The surface this nanobody covered lay where the two ends of the target chain came together: a strand at the N-terminus, a helix near the C-terminus, and parts of a second helix and the neighboring loops. The target was a probable uroporphyrin-III C-methyltransferase.

Its sequence was: MTARIKRVYEEAEASDGYRVLVDRLWPRGVSKERAEIDEWLKDVAPSPDLRTWFGHRPERFEEFAERYAAELDGSPALEHLRELVGEHDTVTLVIAAKDPEHNHGLVLLDQL

The binder, a VHH of 123 residues, started as: QWQLVESGGGLVQAGGSLRLSCTASGFTVSPHLMGWYRQTAGNEREWVAFITIFGRTRYADSVKGRFTISRDNAKNTVYLQMNSLKPEDTAVYYCAAADKSELGGKAEDYGYWGQGTPVTVSS

Residues are numbered straight along each chain, with no antibody scheme. At the outset, the binder's CDR2 rested against the helices while its CDR3 ran alongside the strand. Every structure here was predicted, and every effect came from comparing computed interfaces, with nothing measured. Each variant was judged against the parent sequence, meaning the best design up to that point.

With K100F in place in CDR3, predicted binding fell sharply. The lysine had lain against the target's P100, E101 and L106 and formed a salt bridge with E101. With phenylalanine, the binder could not be placed reliably, so the missing charge was a plausible cause, but there were no new contacts to inspect.

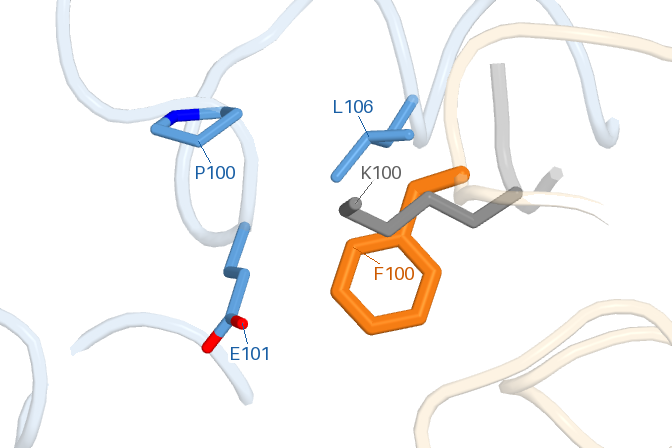
K100F is shown with the old side chain in gray, the new one in orange, and target residues P100, E101 and L106 in blue. Each close-up shows one of several predicted models, with close polar atoms joined by dashes; the text goes by what most predictions agree on, which may be fewer bonds.

Bearing the R56Y swap in CDR2, the binder was predicted to hold the target far less strongly. The arginine had leaned on the target's D110, in the C-terminal helix, and paired with its negative charge. Tyrosine cannot make that salt bridge, which may be why this variant had no trustworthy bound arrangement.

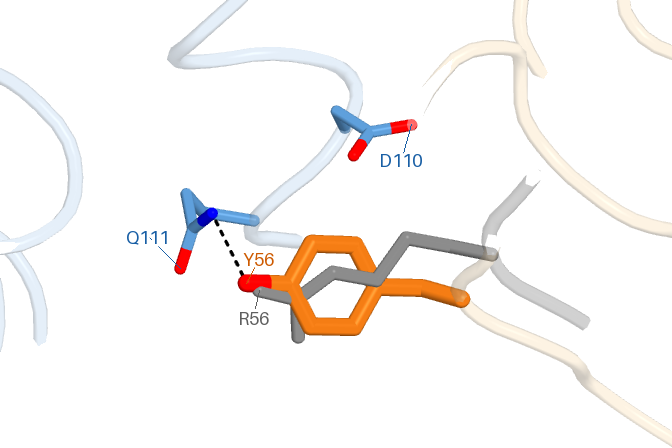
R56Y is shown with target residues D110 and Q111.

What the E102V variant did to predicted binding, relative to the parent sequence, was improve it greatly. In CDR3, the glutamate had formed a salt bridge with the target's R4, whereas valine only grazed T2, A3, R4 and L109. Elsewhere, the binder's K106 gained a hydrogen bond to the backbone of target D89. Those contacts hardly accounted for so large a gain, but valine favors an extended backbone and may have helped the loop lie along the target's strand. The swap was carried forward.

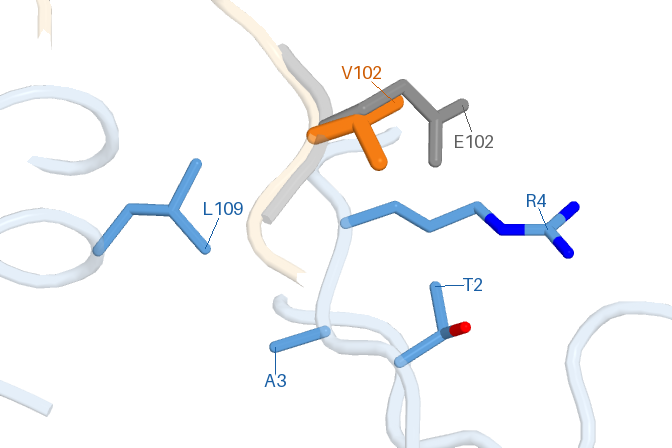
E102V is shown with target residues T2, A3, R4 and L109.

In comparison to this new parent sequence, the binder carrying L103Y showed essentially no change in predicted affinity. The CDR3 leucine had made a backbone hydrogen bond with the target's A3 and nestled against L109 and L112. Tyrosine preserved all of that and also reached M1, while the binder's K106 lost its bond to the backbone of target D89. A larger side chain apparently fitted without advantage, and leucine stayed.

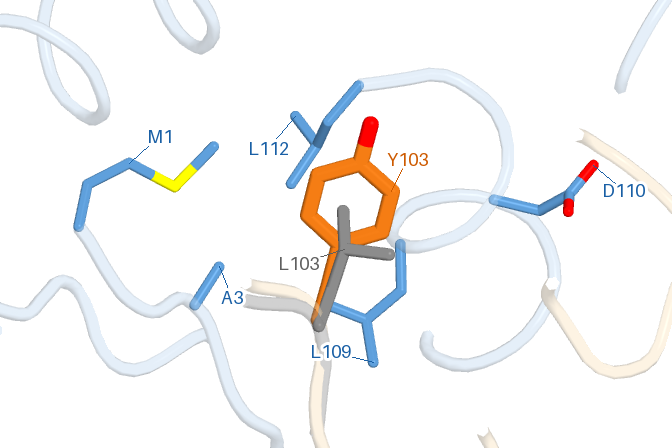
L103Y is shown with target residues M1, A3, L109, D110 and L112.

With K106S in place, modelled binding fell. This CDR3 lysine had rested on the target's M1 and T2 and held D89 through both a salt bridge and a hydrogen bond to its backbone. Serine made no lasting contact, presumably because it lacked the reach and the charge to engage that loop.

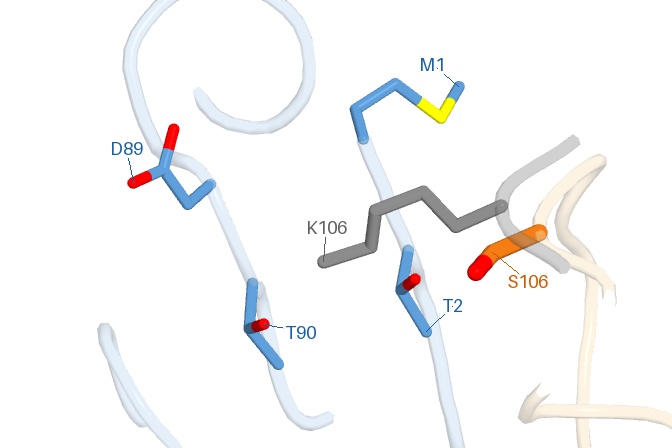
K106S is shown with target residues M1, T2, D89 and T90.

Bearing S101R, the binder was predicted to bind with about the same strength. Serine and arginine both touched the target's I5 and bonded to it backbone to backbone, which suggested that the main chain did much of the work at this CDR3 position. The binder's R56 gained a hydrogen bond to the backbone of target D110, and its K106 lost the one to target D89. Serine was retained.

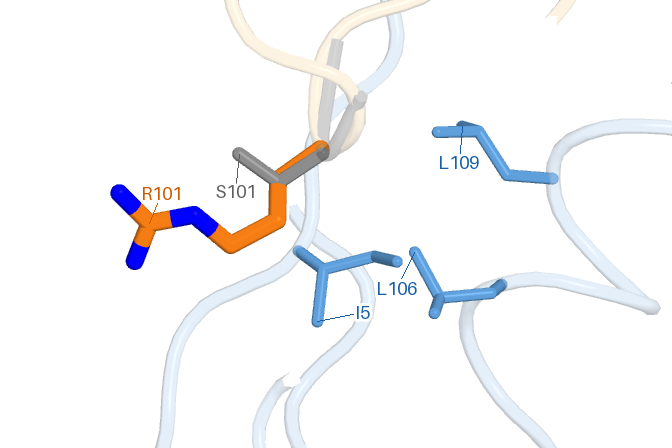
S101R is shown with target residues I5, L106 and L109.

What L103G did to computed binding was reduce it severely. Glycine kept the backbone bond with the target's A3 but gave up the contacts with L109 and L112. Small gains elsewhere, from binder R56 to the backbone of target D110 and from binder K100 to target P100, did not compensate. The likely lesson was that the two target leucines needed a hydrophobic partner.

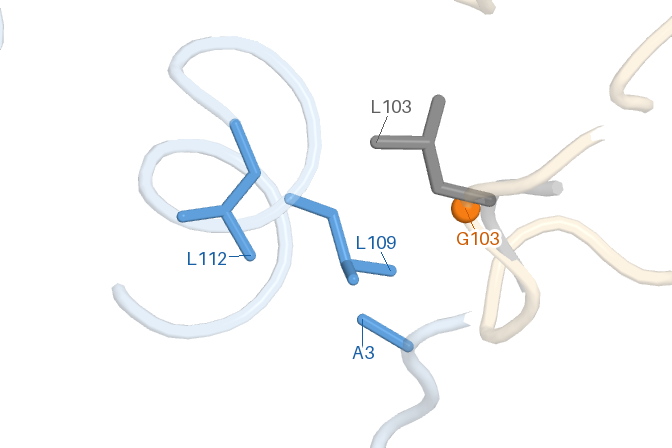
L103G is shown with target residues A3, L109 and L112.

Compared with the parent sequence, the binder carrying D109N in CDR3 showed no real change in expected affinity. Aspartate had rested against the target's T2 and hydrogen-bonded to it, and asparagine kept just the bond. The binder's K106 also lost its contact with T2 and its bond to the backbone of target D89. The negative charge seemed dispensable here, but the swap was not adopted.

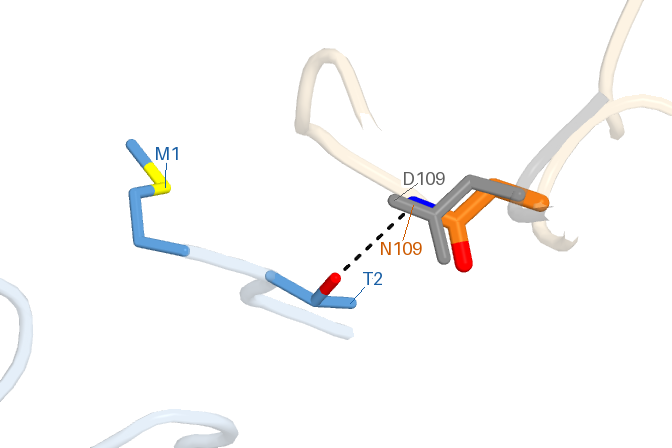
D109N is shown with target residues M1 and T2.

With G104S in place in CDR3, predicted binding rose. Glycine had only brushed the target's M1, whereas serine settled against T2 and formed a hydrogen bond with it. A small hydroxyl-bearing side chain appeared to suit this polar residue at the start of the strand. G104S joined E102V in the parent sequence.

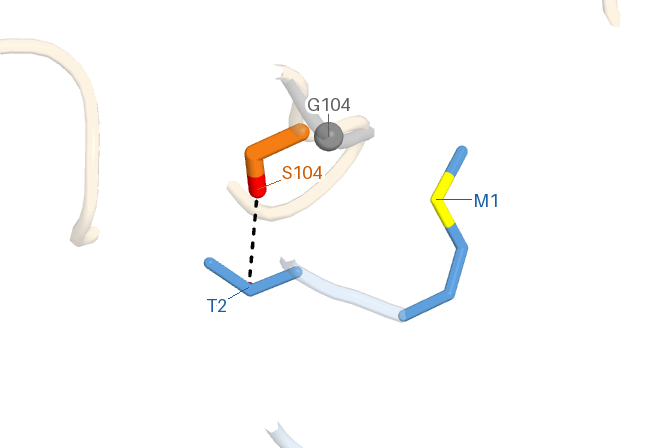
G104S is shown with target residues M1 and T2.

Bearing K100Y, the binder was expected to hold the target less strongly. Lysine had contacted the target's E101 and L106, with a salt bridge to E101. Tyrosine touched both, reached P100 and hydrogen-bonded to its backbone, but the salt bridge was gone. Taken with the phenylalanine result, this suggested that a positive charge was worth more here than an aromatic ring.

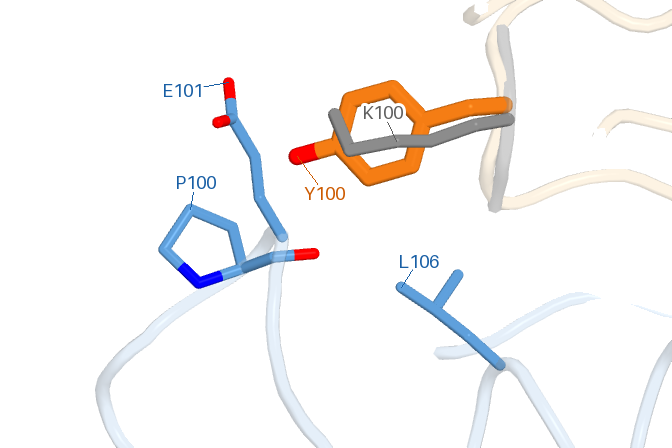
K100Y is shown with target residues P100, E101 and L106.

What the L103A variant did to modelled binding was cut it sharply. Alanine held on to the backbone bond with the target's A3 and still touched L109, but it no longer reached L112. A single methyl group was apparently too little to cover the hydrophobic patch that leucine had spanned.

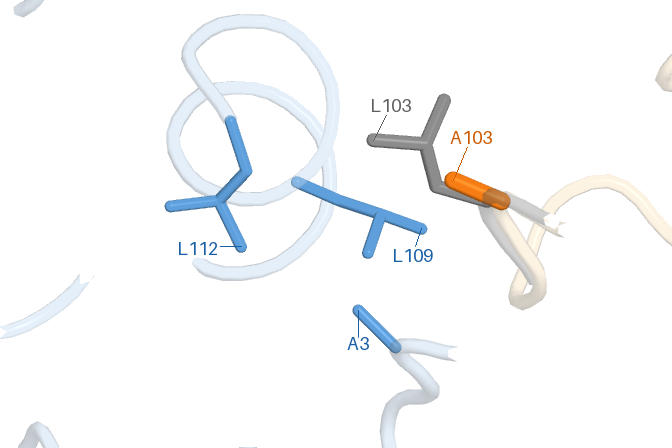
L103A is shown with target residues A3, L109 and L112.

In comparison to the parent sequence, the binder carrying G105T showed a gain in predicted affinity. This CDR3 glycine had scarcely met the target's M1. Threonine paired with M1 backbone to backbone and made a further hydrogen bond to its main chain, as did the binder's neighboring S104. Replacing a flexible glycine with a strand-favoring residue probably extended the pairing out to the target's N-terminus. This swap was kept too.

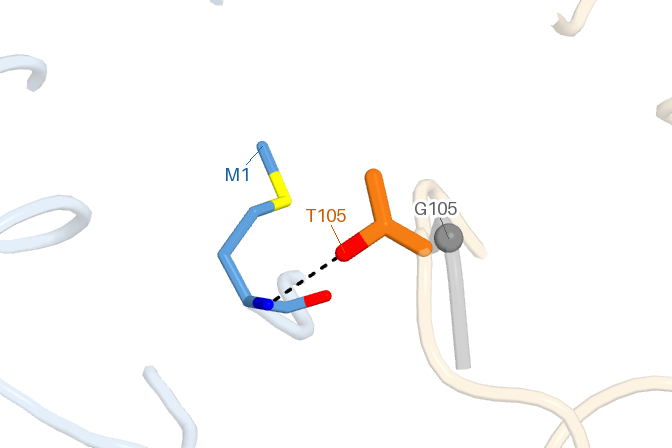
G105T is shown with target residue M1.

With T28P in place in CDR1, computed binding stayed level. Neither threonine nor proline made any sustained contact with the target, so the position seemed to lie outside the interface. The parent sequence kept its threonine.

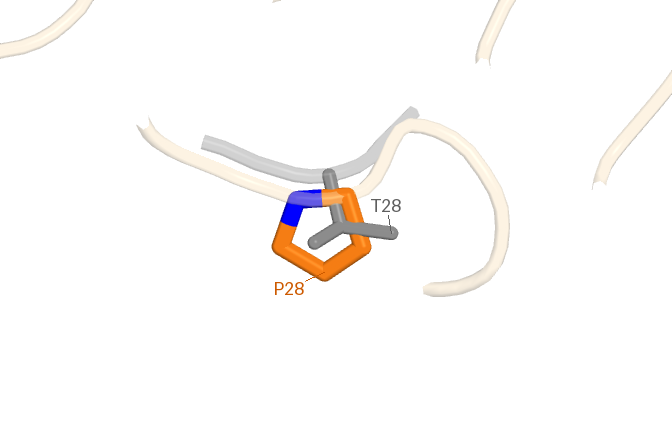
T28P is shown with no target residue near enough to be drawn.

Bearing L103D, the binder was predicted to bind far more weakly. Like alanine, aspartate preserved the backbone bond with the target's A3 and the contact with L109 while losing L112. It also brought a charge to a hydrophobic patch, a likely further cost. Of the residues tried here, only leucine and tyrosine spanned both target leucines, and only they fared well.

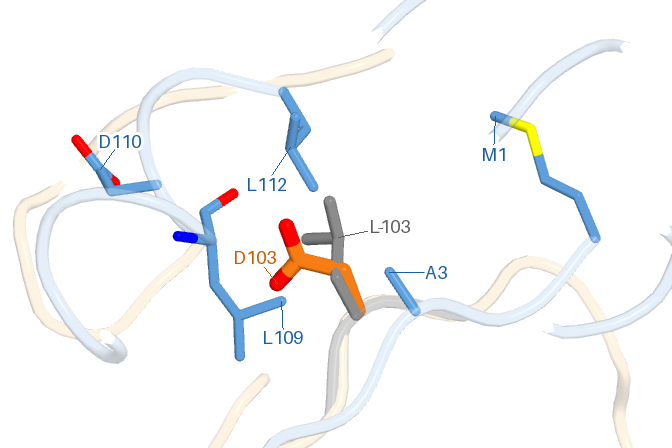
L103D is shown with target residues M1, A3, L109, D110 and L112.

What R58N did to predicted binding was essentially nothing. The CDR2 arginine had hydrogen-bonded to the backbone of the target's L112, and asparagine found no stable partner. That bond, made by a flexible side chain to the very end of the target chain, may have been worth little. The swap was left behind.

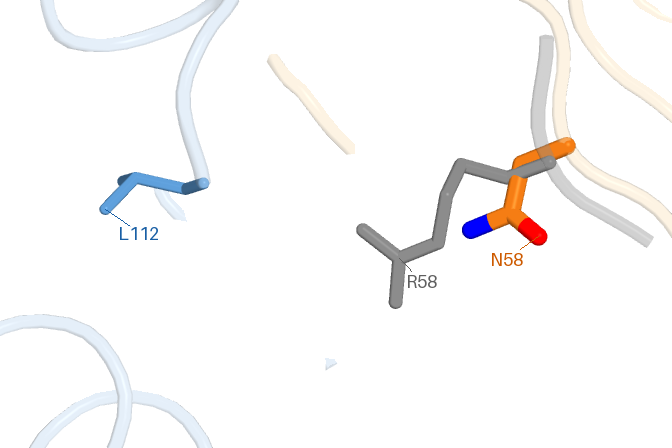
R58N is shown with target residue L112.

Set beside the parent sequence, the binder carrying V102I showed about the same modelled affinity. Valine had lightly touched the target's A3, R4 and L109, and isoleucine added only a glancing contact with T2. Both branch at the beta carbon, which fitted the idea that this position mattered through backbone shape more than packing. Valine remained.

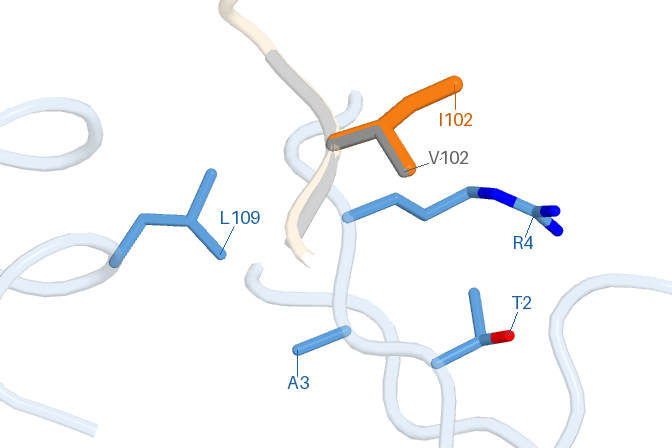
V102I is shown with target residues T2, A3, R4 and L109.

With T52Q in place in CDR2, predicted binding fell. Threonine had hydrogen-bonded to the target's D110, whereas glutamine lay against D110 and bonded to the backbone of L109 instead. The binder's I53 gained contact with target L106, but its F54 lost that same partner and its L103 lost target L109. The longer side chain may have nudged these hydrophobic residues out of position on the helix, and the swap was dropped.

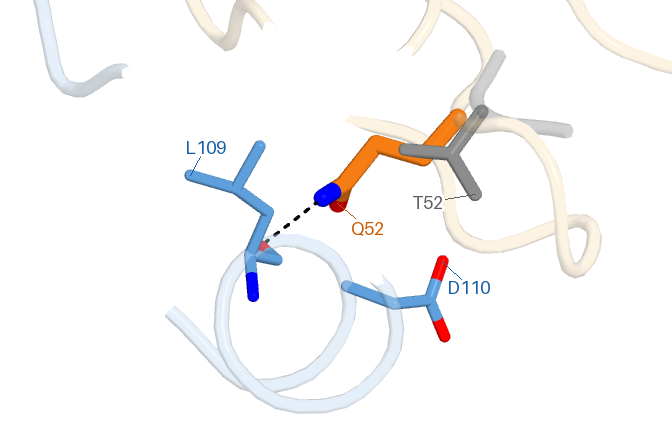
T52Q is shown with target residues L109 and D110.

The best design overall therefore carried E102V, G104S and G105T, all in CDR3. It ranked far above the starting sequence in predicted binding, and its interface was modelled with confidence.

Its sequence was: QWQLVESGGGLVQAGGSLRLSCTASGFTVSPHLMGWYRQTAGNEREWVAFITIFGRTRYADSVKGRFTISRDNAKNTVYLQMNSLKPEDTAVYYCAAADKSVLSTKAEDYGYWGQGTPVTVSS

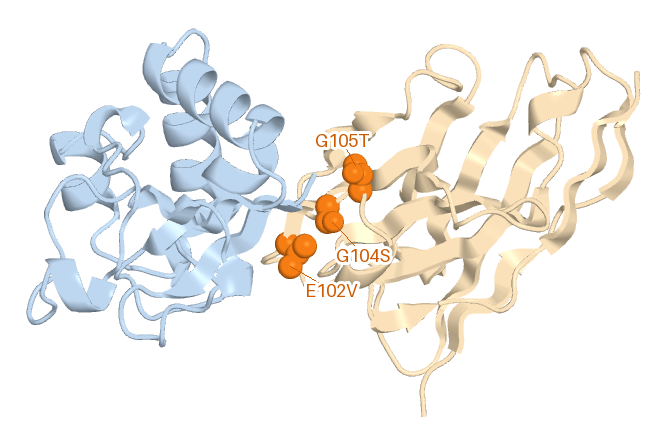
The whole final complex is shown with the target in pale blue, the binder in pale orange, and the side chains that differ from the start as orange spheres.

So what did this target want from a binder? The predictions favored a CDR3 that paired with the target's N-terminal stretch, with binder positions 101, 103 and 105 bonding through the backbone to I5, A3 and M1. Along that run, they preferred a beta-branched hydrophobic residue at 102, and serine and threonine over glycine at 104 and 105. Position 103 needed a side chain large and nonpolar enough to cover the target's L109 and L112.

Around this core, they favored positive charges at binder positions 100, 106 and 56, facing the target's E101, D89 and D110, although R56 ended up near the target's like-charged R82 and touched D110 without a salt bridge. They also preferred the short hydrogen-bonding threonine at 52. The binder's F54 sat against the target's F61, A65, L106, V107 and D110, but it was never varied, so its importance rested on contacts alone. Binder positions 28, 58, 101 and 109 each tolerated the one swap tried.

The things to avoid, by these predictions, were aromatic rings in place of the charges at 56 and 100, a small or acidic residue at 103, a short neutral one at 106, the longer glutamine at 52, and glutamate at 102, even though it offered a salt bridge.